Shaping a nanobody against a cytidine deaminase

The starting design was a nanobody of 125 residues, modelled against cytidine deaminase from Crocinitomicaceae. Its CDR1 and CDR2 loops lay on a helical surface of the target, while CDR3 ran along a neighbouring strand.

Target sequence: MKKDWSVSYEDFESWKQLDEDDRLLVQAAYEVCENAYAPYSNFKVGASLKMSDGQIITGSNQENVAFPSGLCAERVALFYAGSNFPHLQVNTLCIVAKGPFASPDKLLSPCGACRQVIAQSEDRQENDLRVILVSQNERTMVFTSAKDLLPFAFI

Starting design: QVQLQESGGGTVQPGGSLKLSCSAAPEPGYRIVTMGWFRQAPGQEREFVAGIYWLSGLPYYADSVKGRFTISRDNAMNAVYLQMNSVKAEDTAVYYCAANALLIRGNVGILSRYWGQGTQVTVSS

The predicted pose of the binder on its target:
Amino acid sequence: MKKDWSVSYEDFESWKQLDEDDRLLVQAAYEVCENAYAPYSNFKVGASLKMSDGQIITGSNQENVAFPSGLCAERVALFYAGSNFPHLQVNTLCIVAKGPFASPDKLLSPCGACRQVIAQSEDRQENDLRVILVSQNERTMVFTSAKDLLPFAFI
Amino acid sequence: QVQLQESGGGTVQPGGSLKLSCSAAPEPGYRIVTMGWFRQAPGQEREFVAGIYWLSGLPYYADSVKGRFTISRDNAMNAVYLQMNSVKAEDTAVYYCAANALLIRGNVGILSRYWGQGTQVTVSS
């Protein structure tokens, strides 16, 4: 029997249409892009986390000449939070990027490996992990759960 | 740490104008993300008034002050200003400057909010 899977998400023309708390996450993520180490791609990615106690933690991507040794922005932030605040939940993850070669209509999308990290971060906590993806043309997608980014994640 | 210093409070008649100022002194390693103003009337919770995104310069306002108040910044002085026009009795409050700033430690940052001491604004005839 054929079965269907569907994903619901909010779609905004700009992050400026988000509520005040989410706009702050977007701005913090953009601010930290300047700390990215991206000499190979010049594609700077910033990530911000809203923790269950209200604090905001950020990270930027760190490339490596041995590409598999690099770390995406969301992993930098999520691993820091897991290591330093293992009893807090991550309520929201926001990812933004700045790059020289983005098409206006290209969506910002985490790679499969990063989606698995995001999915397990949600699985290890009680609450869903909201995900905000802000493309370079400002188009903003909000997912209520990491499950929507990786159906049938390896859990 | 980010130290904030407010000035410009005082008494103003209804329909009048007043300008508040706030300067920031961030220590090395701190990067301002937003600056703005909150206010607290007697017996009320502290409420947002106006803010500015530091990277873009884009202002944003609470609905209660839209069209009457204008926030602006001076990048060279690390300062924000709140121009309060057409003031009403309900604008009477202590006004607090606030900043959200990142402490950058390598490839990670932690955002914290910093407050000024407050300045009294009184709207009375």

All structures and binding outcomes here were computed predictions, and none was tested by experiment. Residues are numbered sequentially along each chain, without an antibody numbering scheme.

In CDR3, binder N107, G109 and L111 formed backbone hydrogen bonds with target S60, T58 and I56, respectively, while binder V108 and I110 leaned on target Y80. In CDR1, R31 made a salt bridge with target E31, and in CDR2, Y53 rested against target W15, R23 and Q27. Each step mutated the running best, which at first was this design.

The first step was L55Q in CDR2, where the leucine only grazed target Q27, Y30, E31 and K98. The change seemed to do nothing for predicted binding and was not kept. The glutamine stayed loosely placed near target E31, E34 and K98, probably too loosely for its polar group to matter.

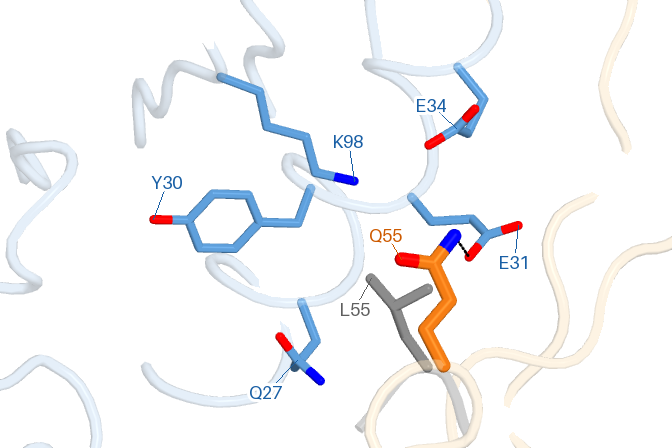
L55Q is shown with the old side chain in gray, the new one in orange, and target Q27, Y30, E31, E34 and K98 in blue. Here and below, any dashes link polar atoms that lie close in one sampled model; a bond that most other predictions lack is treated as absent in the text.

The next step paired I32L in CDR1 with L111I in CDR3. Binder I32 scarcely reached target E31, whereas L111 packed against target L24 and I56. Against the running best, the pair lost heavily on predicted binding and was dropped. The variant could not be placed reliably on the target, and this step alone could not show which mutation was responsible.

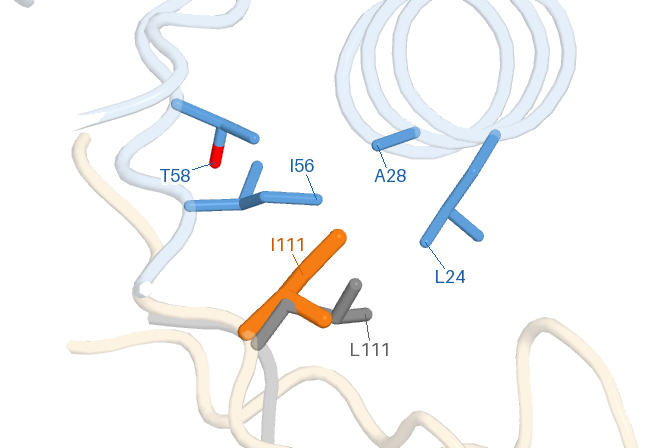
L111I is shown with target L24, A28, I56 and T58.

G106H replaced a CDR3 glycine that lightly brushed target N35. The variant was expected to bind more weakly than the running best, so the glycine stayed. Histidine likewise only brushed target N35, and binder Y60 gained contact with target E20. These contacts did not explain the loss, though the loop may have needed the backbone freedom of glycine.

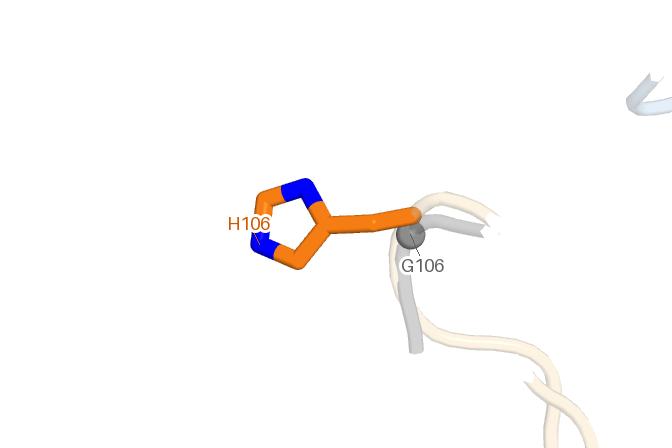
G106H is shown with no target residue near enough to be drawn.

N100Q lengthened a CDR3 side chain that lay against target L24. The prediction was a probable improvement, and the variant became the running best. Glutamine kept that contact, while binder V33 gained target A28, and binder S56 gained packing on target W15 and a backbone hydrogen bond to Q27. Some contacts were lost, including the salt bridge from binder R31. The extra methylene may have let the neighbouring loops settle more favorably.

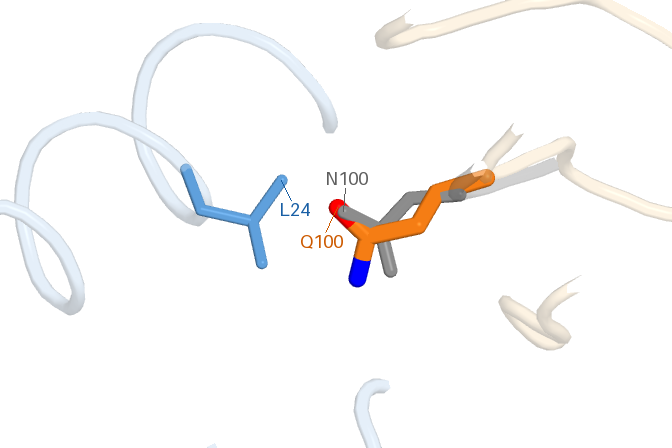
N100Q is shown with target L24.

V108N put an amide where a CDR3 valine had rested on target Y80. With this mutation, binding was predicted to weaken, and it was set aside. Asparagine still met Y80 and added hydrogen bonds to the backbone of target T58 and V76. Those bonds probably did not repay the cost of stripping water from a polar group.

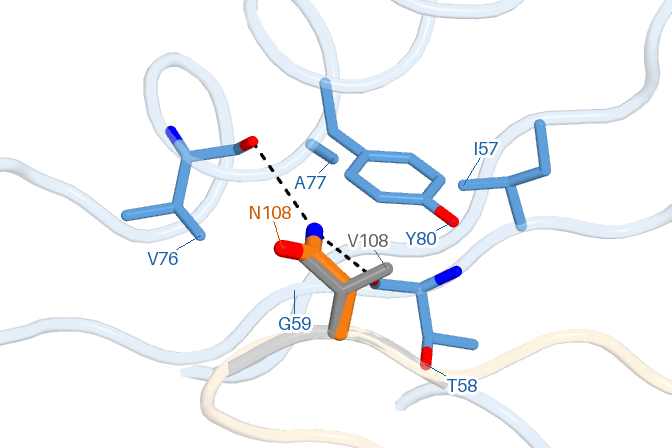
V108N is shown with target I57, T58, G59, V76, A77 and Y80.

N107G and S112Y came together in CDR3. Besides its backbone bond to target S60, binder N107 touched and hydrogen-bonded to target Q62, while S112 had no lasting contact. The change seemed to help predicted binding, and both mutations were carried forward. G107 kept the backbone bond but gave up Q62, and Y112 found no steady partner. Elsewhere, binder R31 traded its bond to target N35 for packing on E34, and binder Y53 reached target L24. Glycine may have relaxed the loop, but neither mutation could be credited alone.

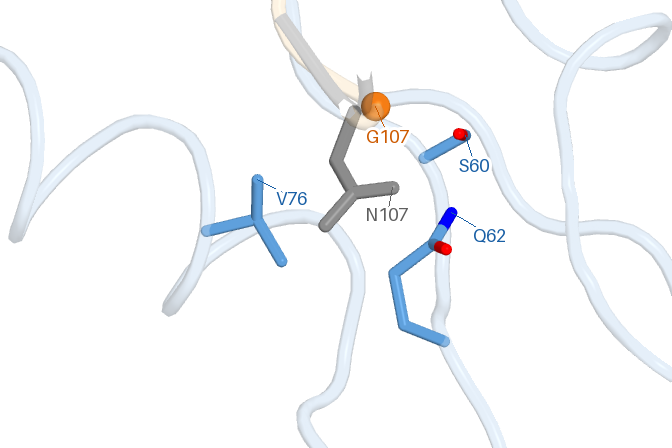
N107G is shown with target S60, Q62 and V76.

L55I altered the CDR2 leucine, which by then lay against target Y30. Against the running best, it was a likely tie on predicted binding, and leucine remained. Isoleucine held Y30 and added packing and a backbone hydrogen bond to target E31, additions that apparently counted for little.

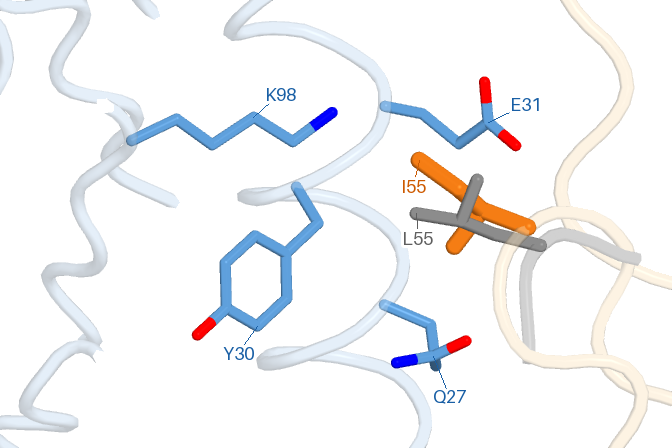
L55I is shown with target Q27, Y30, E31 and K98.

I104N and L111W were then combined in CDR3, where I104 touched target N35 and L111 sat against target L24 and I56. The variant was expected to bind far more weakly and was discarded. N104 nearly lost N35. W111 kept its contacts with target I56 but met A28 instead of L24, and the binder shifted, taking its V33 off target Q27 and A28. The bulky indole was a plausible cause, although the mutations were not separated.

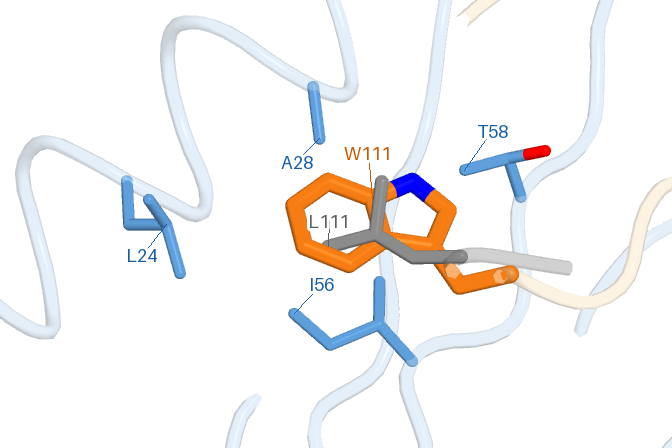
L111W is shown with target L24, A28, I56 and T58.

Y53I replaced a CDR2 tyrosine that covered target R23, L24 and Q27 and hydrogen-bonded to the backbone of E20. The prediction was a severe impairment, so tyrosine was retained. Isoleucine reached only target R23 and Q27, and binder R31 and V33 also lost contacts. A short, branched side chain probably could not supply the reach or hydrogen bonding of tyrosine.

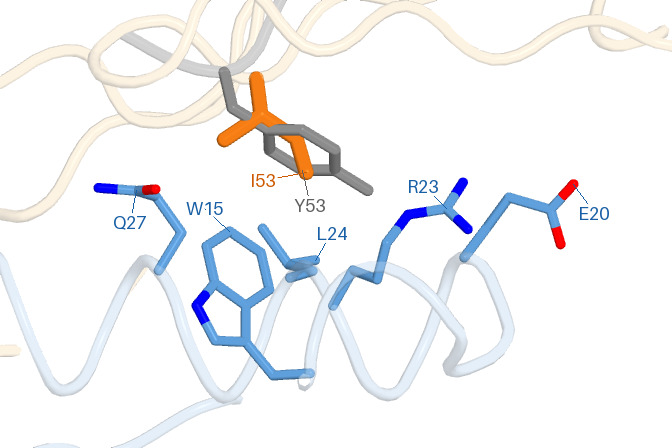
Y53I is shown with target W15, E20, R23, L24 and Q27.

Another step joined L58F and Y60A in CDR2. Binder L58 lay on target W15 and K16, and binder Y60 only skimmed target E20. With both introduced, binding was predicted to stay about the same, and neither was kept. F58 touched target K16 and R23, while A60 made no steady contact. This edge appeared tolerant, unless opposite effects had cancelled.

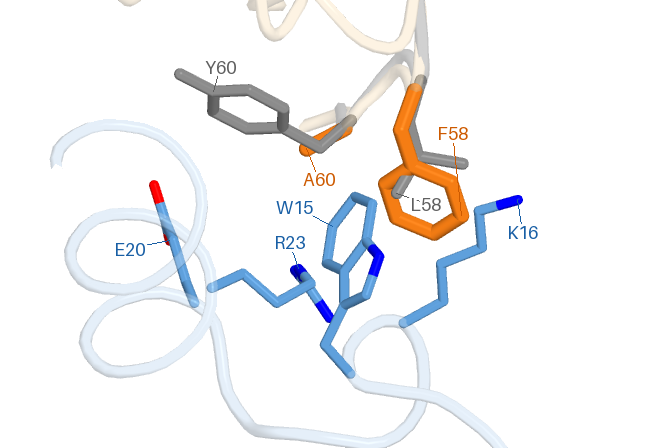
L58F and Y60A are shown with target W15, K16, E20 and R23.

L55S exchanged the leucine beside target Y30 for a small polar residue. The change seemed to make no difference to predicted binding and was not adopted. Serine hydrogen-bonded to target Q27 and E31, but the Y30 packing disappeared, as did the backbone bond from binder S56 to target Q27. Gains and losses plausibly balanced.

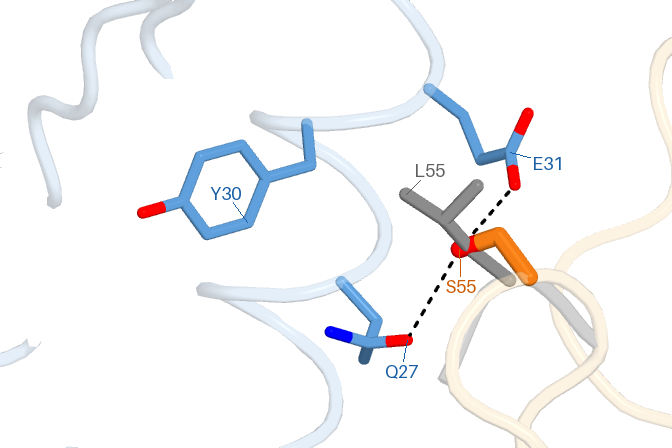
L55S is shown with target Q27, Y30 and E31.

T34V in CDR1 was tried with I110F in CDR3. Binder T34 hardly met target L24, and I110 leaned on target Y80. Against the running best, the pair likely lost on modelled binding and was left behind. V34 remained marginal, while F110 spread over target I57, Y80 and F85. The wider contact did not account for the loss, which could have come from either mutation.

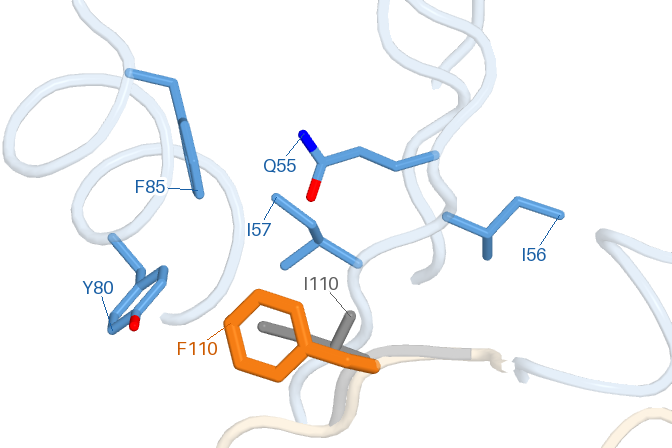
I110F is shown with target Q55, I56, I57, Y80 and F85.

L111I was next made alone, at the leucine that packed against target L24 and I56 and paired with the I56 backbone. The variant was expected to bind far more weakly and was rejected. No reliable bound arrangement emerged, suggesting that this mutation could have sufficed for the earlier result with I32L. Branching next to the backbone probably fitted poorly in a site that suited the shape of leucine.

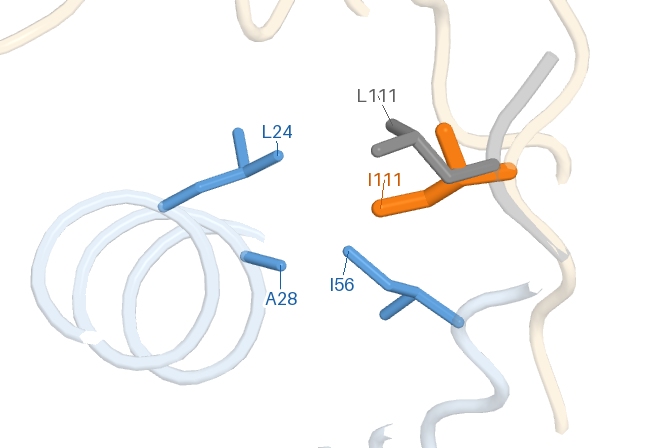
L111I is shown with target L24, A28 and I56.

L55Y brought an aromatic ring to the CDR2 position where leucine touched target Y30. The prediction was a probable improvement, and this became the running best. Tyrosine lay across target Y30, E31 and K98, with a backbone hydrogen bond to E31. Binder L102 gained target V32, although binder Y53 let go of target E20 and L24. Since isoleucine had made similar E31 contacts and only tied, as had glutamine and serine, the benefit may have come from the broad ring and its packing against K98.

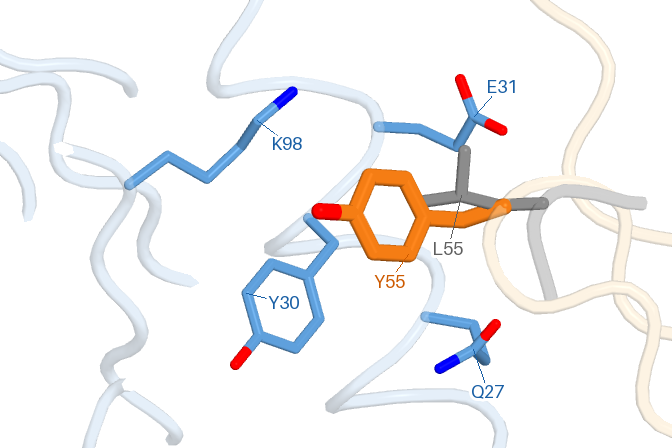
L55Y is shown with target Q27, Y30, E31 and K98.

Y53W and L58M followed in CDR2. Binder Y53 then packed against target R23 and Q27 and hydrogen-bonded to R23, while L58 touched target W15 and K16. With these mutations, binding was predicted to weaken, and the running best stood. W53 met target L24 and Q27 without the R23 bond, M58 kept only K16, and binder V33 and S56 lost interactions with target Q27. The missing hydroxyl may have mattered, but so may the lost W15 contact.

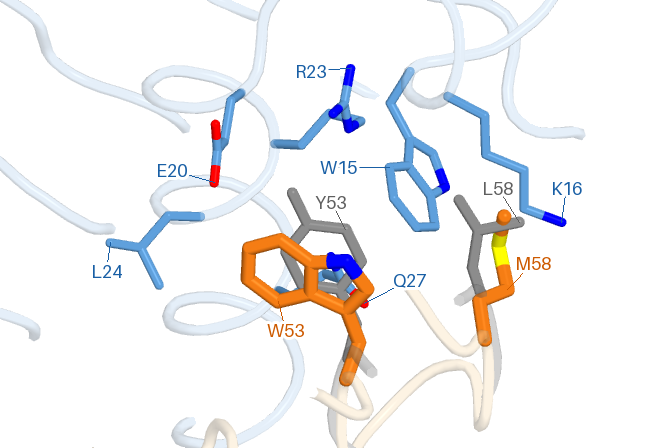
Y53W and L58M are shown with target W15, K16, E20, R23, L24 and Q27.

G109S added a small side chain to the CDR3 glycine whose backbone hydrogen-bonded to target T58. The change seemed to hurt predicted binding greatly and was not kept. Serine preserved those bonds, and binder Y53 and I110 even gained packing, so the contacts offered no explanation. The position may have lacked room for a side chain, or required a backbone shape that favored glycine.

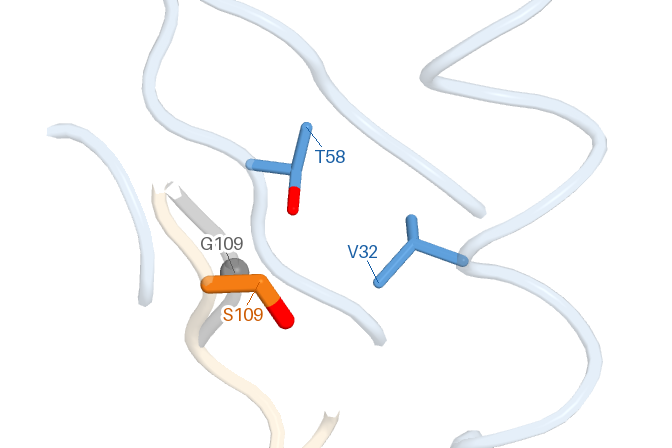
G109S is shown with target V32 and T58.

G109P placed proline at the same glycine opposite target T58. Against the running best, it lost by a wide margin on predicted binding, and glycine stayed. The variant had no dependable placement on the target. Proline adds bulk, restricts the backbone and lacks an amide hydrogen, any of which could have disrupted pairing with the target strand.

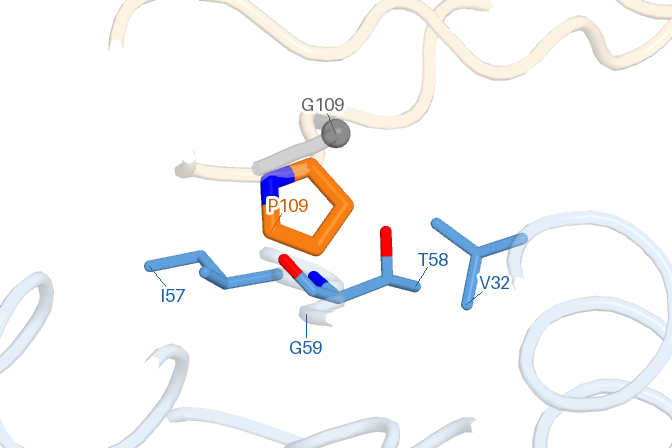
G109P, laid onto the earlier design's pose, is shown with target V32, I57, T58 and G59.

The best design overall carried L55Y, N100Q, N107G and S112Y. It was predicted to bind far better than the start, with a confidently modelled interface.

Final design: QVQLQESGGGTVQPGGSLKLSCSAAPEPGYRIVTMGWFRQAPGQEREFVAGIYWYSGLPYYADSVKGRFTISRDNAMNAVYLQMNSVKAEDTAVYYCAAQALLIRGGVGILYRYWGQGTQVTVSS

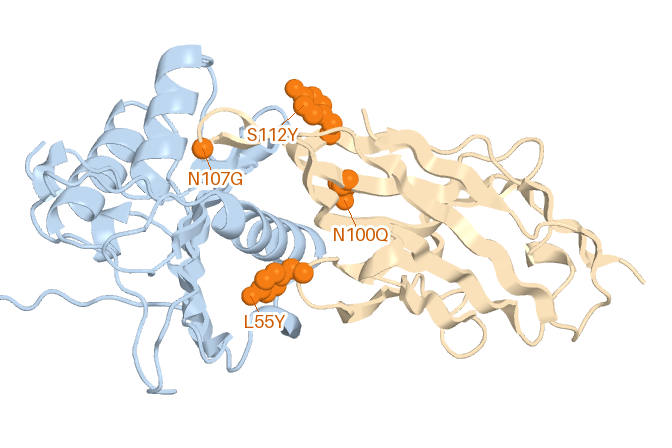
The final complex is shown with the target in pale blue, the binder in pale orange, and side chains that differ from the start as orange spheres.

For this target, the predictions favored a CDR3 whose backbone paired with target I56, T58 and S60, with glycine at binder position 109 and leucine at 111. Around that core they favored hydrophobic V108 and I110 on target Y80, Q100 on target L24, glycine at 106, and G107 together with Y112. On the helical surface, they favored binder Y53 against target R23 and Q27 and binder Y55 across target Y30, E31 and K98, supported by binder R31 and V33 around target E31.

The predictions argued against side chains at binder position 109, isoleucine at 53 or 111, a polar residue at 108 and, less certainly, a large ring at 111. Position 55 was the most forgiving place to explore. Added contacts or hydrogen bonds alone were a poor guide, since several variants gained them with no improvement in predicted binding.